User: An exposed phenylalanine, on a helix with charged side chains around it, marks this site on a STAS domain-containing protein from Streptomyces.

The target is: MRFFRLRRSSWTGVRSAPTHRVVRLRGTLDARNAEATGRRLVRLIKAGPGALEVDLAGVEYLSPDGCETLFMALRAARAHGTKLIVTDANTRARAVMHQIGFSRALSAQTTDDR

The starting antibody Fv is: VH: QVQLQESGPGLVKPSETLSLTCTVSGFSVSDYNLHWVRQAPGKGLEWLGVIYDSGDTNYNTPFTSRLTISVDTSKNQFSLKLSSVTAADTAVYYCARSSLLSLAHWGQGTLVTVSS VL: EIVLTQSPDFQSVTPKEKVTITCRASQSVVFVLHWYQQKPDQSPKLLIKHANRLLSGIPSRFSGSGSGTDFTLTINSLEAEDAATYYCQQSATILETFGQGTKLEIK

Here is the predicted structure of the unmutated complex.
Amino acid sequence: MRFFRLRRSSWTGVRSAPTHRVVRLRGTLDARNAEATGRRLVRLIKAGPGALEVDLAGVEYLSPDGCETLFMALRAARAHGTKLIVTDANTRARAVMHQIGFSRALSAQTTDDR
Amino acid sequence: QVQLQESGPGLVKPSETLSLTCTVSGFSVSDYNLHWVRQAPGKGLEWLGVIYDSGDTNYNTPFTSRLTISVDTSKNQFSLKLSSVTAADTAVYYCARSSLLSLAHWGQGTLVTVSS
Amino acid sequence: EIVLTQSPDFQSVTPKEKVTITCRASQSVVFVLHWYQQKPDQSPKLLIKHANRLLSGIPSRFSGSGSGTDFTLTINSLEAEDAATYYCQQSATILETFGQGTKLEIK
């Protein structure tokens, strides 16, 4: 009985990216960390998932600059055929997302969301 | 203090390659998305392309076959090469750094003339 | 490609007047639309990001409004130093575009 294992070499089978990735953000998302967070989300999208879920359950405060980070992710998701999903935002974060128009932009991503 | 400065030849002959360098200070080229924008004399702004912190690029459609944007992290610089230039490529060239989705920091611009 | 069409192309204006510049997108940019000021022989300067967010240090006489396809830059009580060319720019897509510009001159 021969032992089989997955290999990382260019001439054998390659693991596909997950079809659904989840990123959990925590604490405050504002001008101090918005750029770095945006770069992280964009890199995850470029890795080619079918969907990226950004879980905001741990986010106590979302500033307008923090919401621009989510726009960076949405732009990248549209360009790469990834569905962006944002979950568990608290009431204050949802209000910012609404005032900035992110909620409308997210809905316009697709008509068949669920 | 965030600063960007373009440098390179002000005169380039037709059919040759236009080559510009942007030297930055106050940030690392590896931490931001970096853009080139140009403006022909008396004309509007034209977005040329961006290099992402990942090294990936996106170019404006007319330039996809002629434009290369690259980064030199050791020198904290990024560059533009535009091949096969014509008189239509005469412009002021700006480098810029995005702040999230907008272009908040610009170099002073450098005029490049394409002429025999 | 998203085309941004500004109006007017040129306007001669009197100090203290209210000036309105429009930018119309060929497709919705939601509100990922930015306004720049460029004075002669200078680099563009970001005034307003995301349709209506005024940058720090920009005079409060500047304001922006709109969403979707129709956007407005307003200068309340124009000052002589506001004579410049104004550009809208969208970055809602990875192929970013500028409007053709609106030149304001002082009468």
């Amino acid at each position: 009985m021969r032992f089989f294992r997955l290999r990382r070499s260019s001439w054998t089978g390659v693991r596909s990216a997950p079809t659904h990735r989840v990123v959990r953000l925590r604490g405050t998302l504002d001008a101090r960390n918005a750029e770095a967070t945006g770069r992280r989300l964009v890199r995850l999208i470029k890795a080619g998932p079918g969907a990226l879920e950004v879980d905001l359950a741990g986010v106590e405060y979302l500033s307008p600059d923090g919401c621009e980070t989510l726009f960076m992710a949405l732009r990248a998701a549209r360009a790469h055929g990834t569905k962006l999903i944002v979950t568990d935002a608290n009431t204050r974060a949802r209000a910012v997302m609404h005032q900035i128009g992110f909620s409308r932009a997210l809905s316009a991503q697709t008509t068949d969301d669920r | 203090q965030v600063q960007l400065q373009e440098s390179g030849p002000g005169l380039v002959k037709p059919s040759e390659t236009l080559s510009l360098t942007c030297t930055v200070s106050g940030f690392s080229v590896s931490d931001y998305n970096l853009h080139w924008v140009r403006q022909a004399p008396g004309k509007g702004l034209e977005w040329l392309g961006v290099i992402y912190d990942s090294g990936d690029t996106n170019y404006n459609t007319p330039f996809t076959s002629r434009l290369t944007i690259s980064v030199d992290t050791s020198k904290n610089q990024f560059s533009l090469k535009l091949s096969s230039v014509t008189a239509a490529d005469t412009a002021v060239y700006y480098c810029a750094r995005s702040s999230l989705l907008s272009l908040a920091h610009w170099g002073q611009g450098t005029l490049v003339t394409v002429s025999s | 490609e998203i085309v941004l069409t500004q109006s007017p192309d040129f306007q001669s204006v009197t100090p203290k007047e209210k000036v309105t510049i429009t930018c119309r997108a060929s497709q919705s940019v939601v509100f990922v639309l930015h306004w720049y000021q460029q004075k002669p022989d200078q680099s563009p300067k970001l005034l307003i990001k995301h349709a209506n967010r005024l940058l720090s240090g920009i005079p409060s006489r500047f304001s922006g409004s709109g969403s979707g396809t129709d956007f407005t830059l307003t200068i309340n009580s124009l000052e002589a130093e506001d004579a410049a060319t104004y550009y809208c720019q969208q970055s809602a897509t990875i192929l970013e575009t500028f409007g053709q510009g609106t030149k304001l001159e002082i009468k």

How do they meet?

Reply: Every structure and outcome here is computed, with no affinity measurement behind it. HC and LC mark the binder's heavy and light chains, each numbered sequentially.

That phenylalanine, target F71, lies against HC L101, LC V32 and LC H50. Heavy-chain aspartates face target R39, R43 and K46, basic light-chain residues meet target D65 and E68, and CDR-L3 engages target R75.

User: What does the first trial, LC F31Q in CDR-L1, do?

Reply: Predicted binding is far weaker than for the start, which remains the incumbent. The aromatic ring rests on target G101, and with polar glutamine the antibody cannot be placed reliably. Lost packing may contribute, but there are no dependable new contacts to judge from.

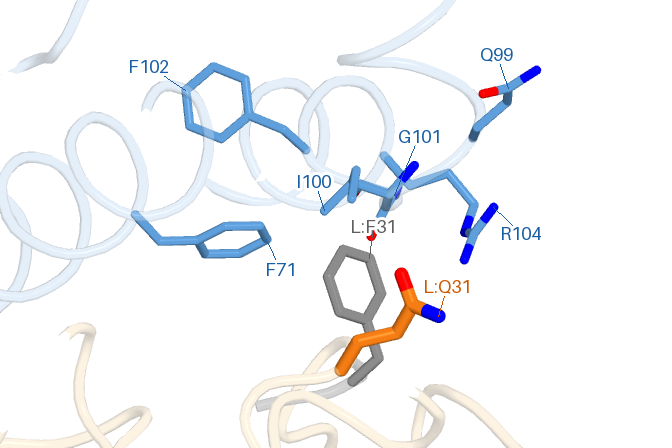
LC F31Q overlaid on the starting pose near target F71, I100 and G101, with the old side chain gray, the new one orange and target residues blue. Only one of the repeated predictions is pictured each time, with dashes for its possible hydrogen bonds; the text goes by what most predictions agree on, which may be fewer bonds.

User: What about HC S54D, in CDR-H2?

Reply: Predicted affinity is higher, and this variant becomes the incumbent. Serine only grazes target K46, whereas aspartate forms a salt bridge with it, alongside HC D56. More negative charge plausibly suits this basic patch. Elsewhere, HC L101 gains a backbone hydrogen bond to target E68, while LC R53 loses its salt bridge to that residue.

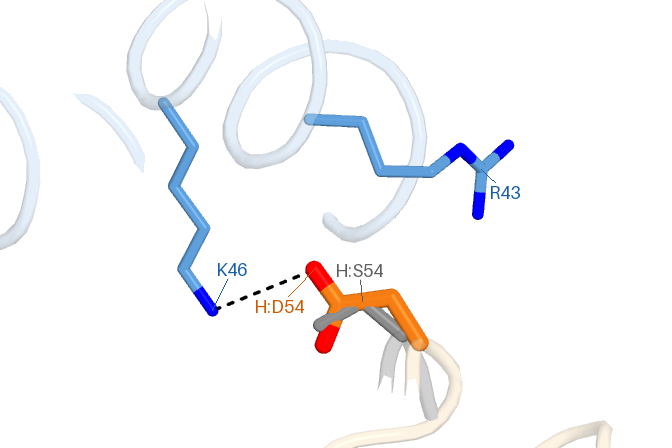
HC S54D beside target R43 and K46.

User: And LC F31Q on this background?

Reply: Now predicted binding is stronger, so the incumbent carries HC S54D + LC F31Q. Here phenylalanine contacts target F71, I100 and G101, while glutamine keeps only I100. LC H50 gives up packing against target E68 but gains packing and a hydrogen bond at target I100, the latter to its backbone. That rearrangement may compensate, although the contacts do not explain why the same mutation fares so differently on the two backgrounds.

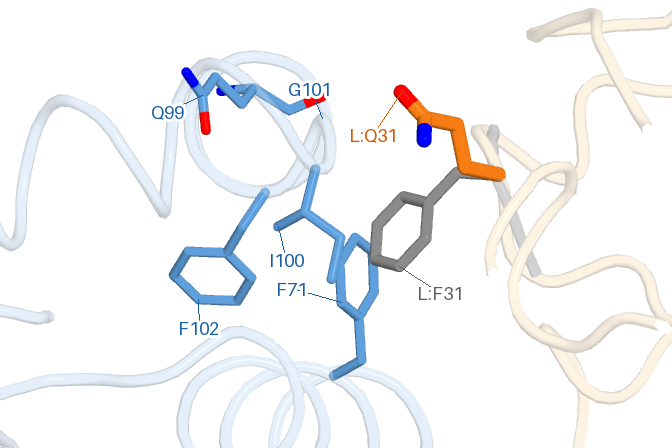
LC F31Q with target F71, I100 and G101.

User: How does the framework mutation LC K49R fare?

Reply: It is expected to reduce affinity sharply. Lysine pairs with target D65, and the arginine variant yields no trustworthy complex. Since the charge is unchanged, the bulkier guanidinium group may simply fit poorly.

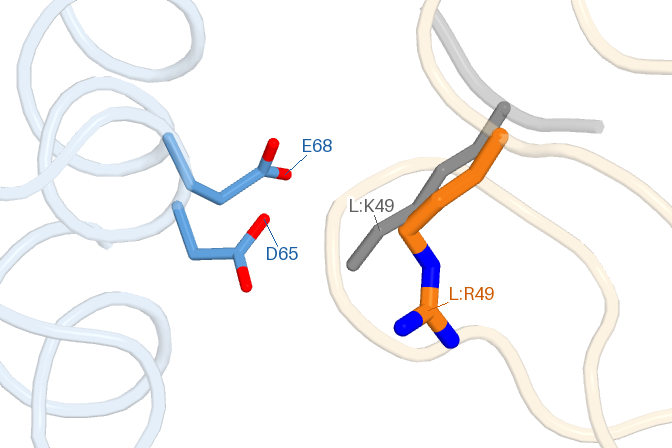
LC K49R near target D65 and E68.

User: What happens with LC H34I, in CDR-L1?

Reply: Predicted affinity is essentially unchanged, and the incumbent stays. Neither histidine nor isoleucine touches the target consistently, which probably explains why a hydrophobic replacement matters so little.

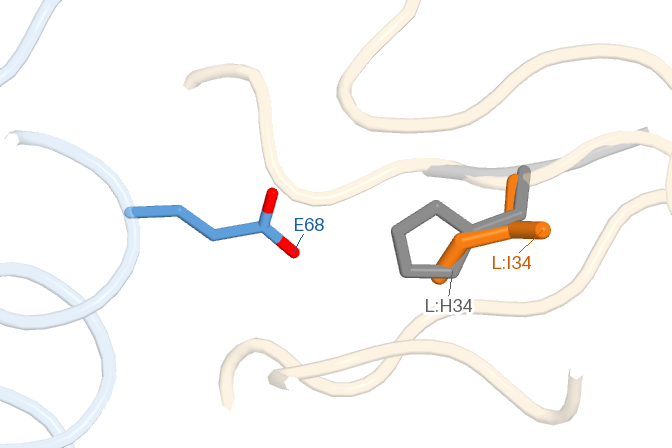
LC H34I with target E68.

User: And LC V32S, in the same loop?

Reply: Predicted binding is much weaker. Valine sits against the ring of target F71, which the smaller, polar serine hardly reaches. The antibody shifts, LC V30 also leaves that ring, and LC H50 loses its hold on target I100. This small hydrophobic contact seems to position its neighbours.

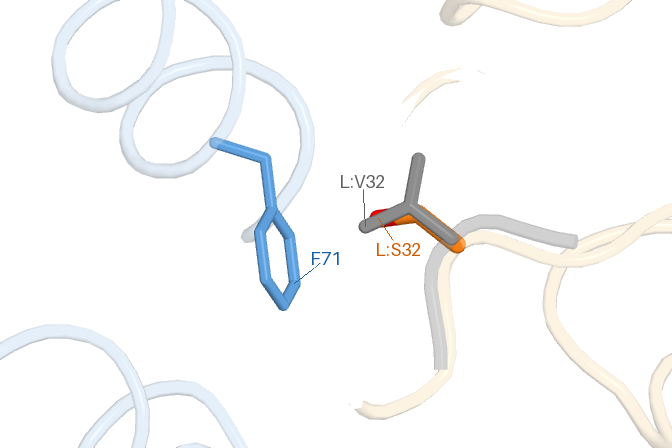
LC V32S beside target F71.

User: What does HC D56A do in CDR-H2?

Reply: It leaves predicted affinity far lower. Alanine cannot keep the salt bridge to target K46 and merely brushes it. HC L100 also loses target M72, and LC H50 loses target I100, despite new light-chain contacts with target E68 and R75. Apparently HC D54 cannot stand in for this second aspartate.

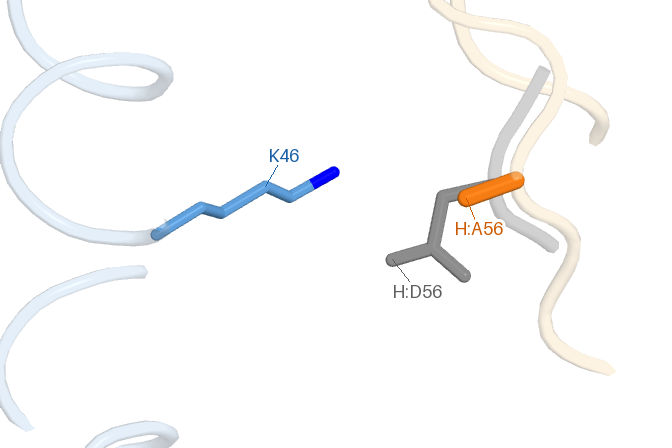
HC D56A beside target K46.

User: How about HC L100F, in CDR-H3?

Reply: This mutation is expected to reduce affinity greatly. Leucine nestles among target A34, E35, D65, E68 and M72, with a backbone hydrogen bond to target E35. With phenylalanine, no convincing binding arrangement emerges. A rigid ring is probably too large or the wrong shape for that space.

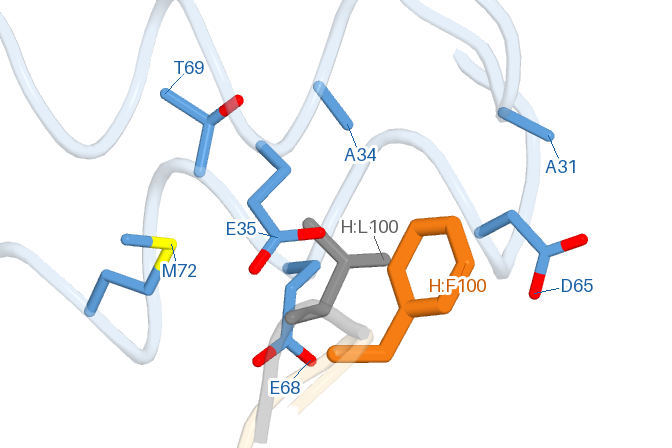
HC L100F among target A34, E35, D65, E68 and M72.

User: What comes of LC E96D, in CDR-L3?

Reply: Much weaker predicted binding. Glutamate makes a salt bridge with target R75, while the aspartate variant's placement is uncertain. Aspartate has the same charge but is one methylene shorter, so reach may be what matters.

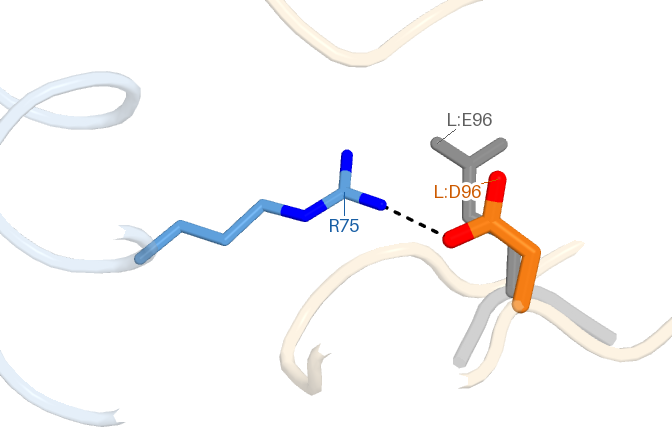
LC E96D near target R75.

User: And HC Y52D, back in CDR-H2?

Reply: Predicted binding is about the same, so the mutation is not carried forward. Tyrosine scarcely meets target K46, and aspartate adds a salt bridge to it. Other contacts appear, including one between LC K49 and target E68, but HC L100 loses packing against target E35 and M72. The changes may cancel, or a lysine already paired with HC D54 and D56 may have little more to offer.

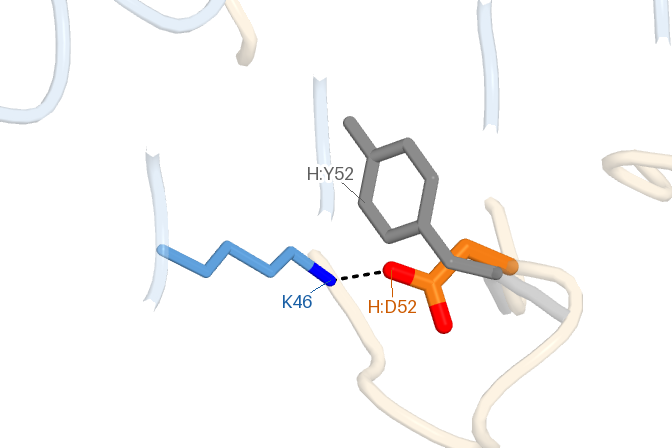
HC Y52D beside target K46.

User: What is the effect of LC R53K, in CDR-L2?

Reply: Predicted affinity is much lower. Arginine both leans on target P64 and pairs with target D65, whereas lysine gives no reliably modelled complex. The broad, flat end of arginine may serve both roles in a way that an amine cannot.

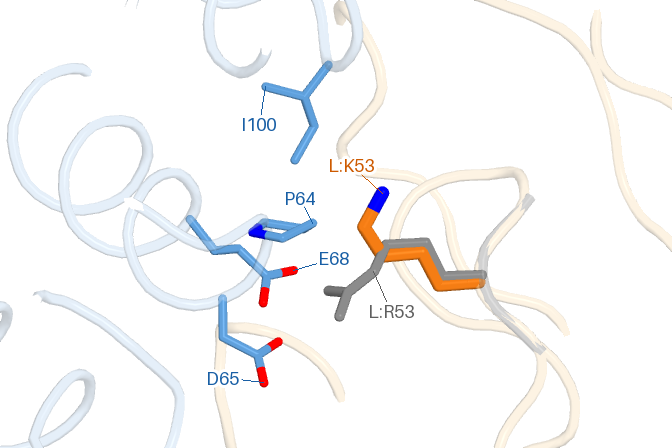
LC R53K overlaid on the incumbent's pose near target P64, D65 and E68.

User: How does LC S91D do in CDR-L3?

Reply: It is expected to reduce affinity substantially. The backbone hydrogen bond to target R75 survives, but aspartate adds no salt bridge. LC V30 loses target F71, and LC H50 trades its hydrogen bond to target I100 for packing against target E68. An unpaired charge may disturb the light-chain face, though the local contact does not explain the drop.

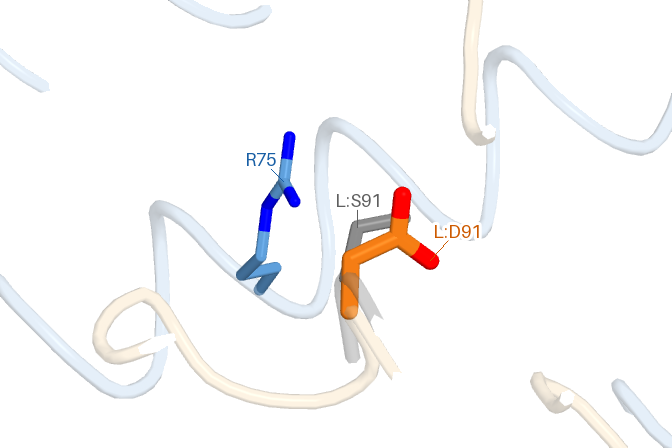
LC S91D beside target R75.

User: What about HC L101Q, in CDR-H3?

Reply: Here predicted binding is far weaker. Leucine presses against target E68, F71 and M72. Glutamine retains the last two, and LC H50 loses its contacts with target I100. A polar amide is probably a poor partner for phenylalanine and methionine, even when it reaches them.

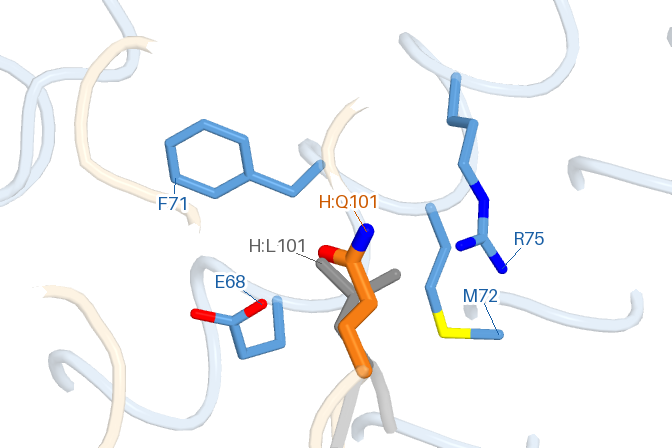
HC L101Q with target E68, F71 and M72.

User: And HC D54R, in CDR-H2?

Reply: Predicted affinity ends up far lower. Arginine removes the carboxylate that pairs with target K46, and no dependable complex results. Repulsion from the basic patch would fit the order at this position: aspartate first, neutral serine next, arginine last.

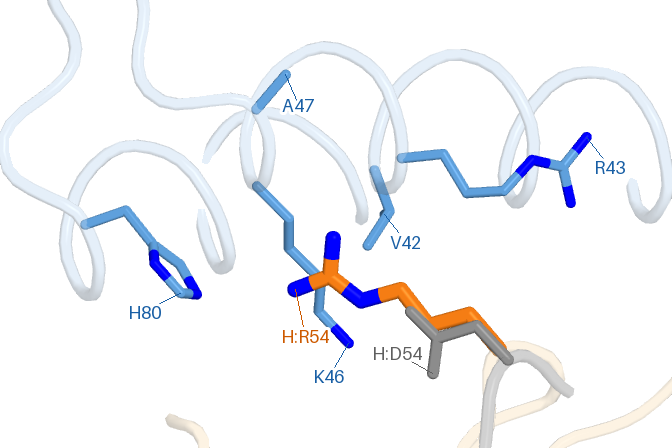
HC D54R overlaid on the incumbent's pose near target R43 and K46.

User: What does LC H34R do in CDR-L1?

Reply: Predicted binding is weaker, even though arginine forms a salt bridge with target E68 where histidine has no lasting contact. Since isoleucine is tolerated, accommodating a long, charged side chain here may cost more than the pairing returns.

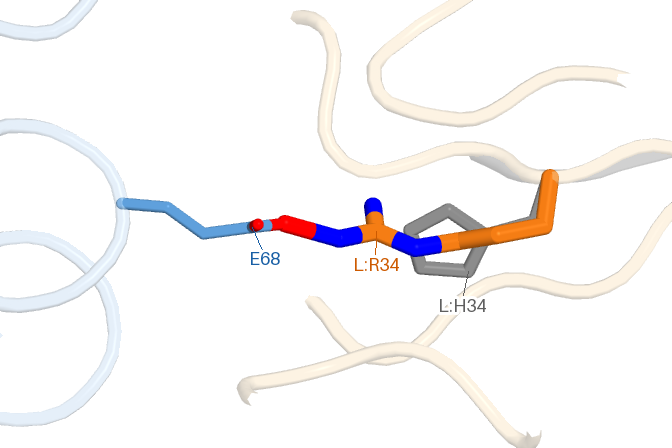
LC H34R beside target E68.

User: Which design ranks highest, and what does this target want?

Reply: HC S54D + LC F31Q ranks highest, with far stronger predicted binding than the start.

Its sequence is: VH: QVQLQESGPGLVKPSETLSLTCTVSGFSVSDYNLHWVRQAPGKGLEWLGVIYDDGDTNYNTPFTSRLTISVDTSKNQFSLKLSSVTAADTAVYYCARSSLLSLAHWGQGTLVTVSS VL: EIVLTQSPDFQSVTPKEKVTITCRASQSVVQVLHWYQQKPDQSPKLLIKHANRLLSGIPSRFSGSGSGTDFTLTINSLEAEDAATYYCQQSATILETFGQGTKLEIK

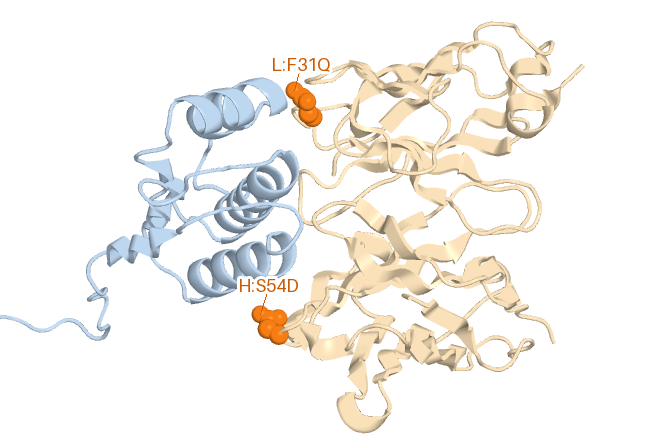
The whole final complex, target pale blue and binder pale orange, with the HC S54D and LC F31Q side chains as orange spheres.

The predictions favor an aliphatic centre: HC L100 reaching between target E35 and M72, with HC L101 and LC V32 against target F71. Around it they favor complementary charges of particular shapes: aspartates at HC 54 and 56 for target K46, glutamate at LC 96 for target R75, and lysine at LC 49 with arginine at LC 53 for target D65. Glutamine at LC 31 is favored only in the background carrying HC D54.

They disfavor polar replacements at HC 101 or LC 32, phenylalanine at HC 100, positive charge at HC 54, and even charge-preserving swaps at LC 49, 53 and 96. Added charge at LC 34 or 91 also fares worse, and a new salt bridge alone does not guarantee higher predicted affinity.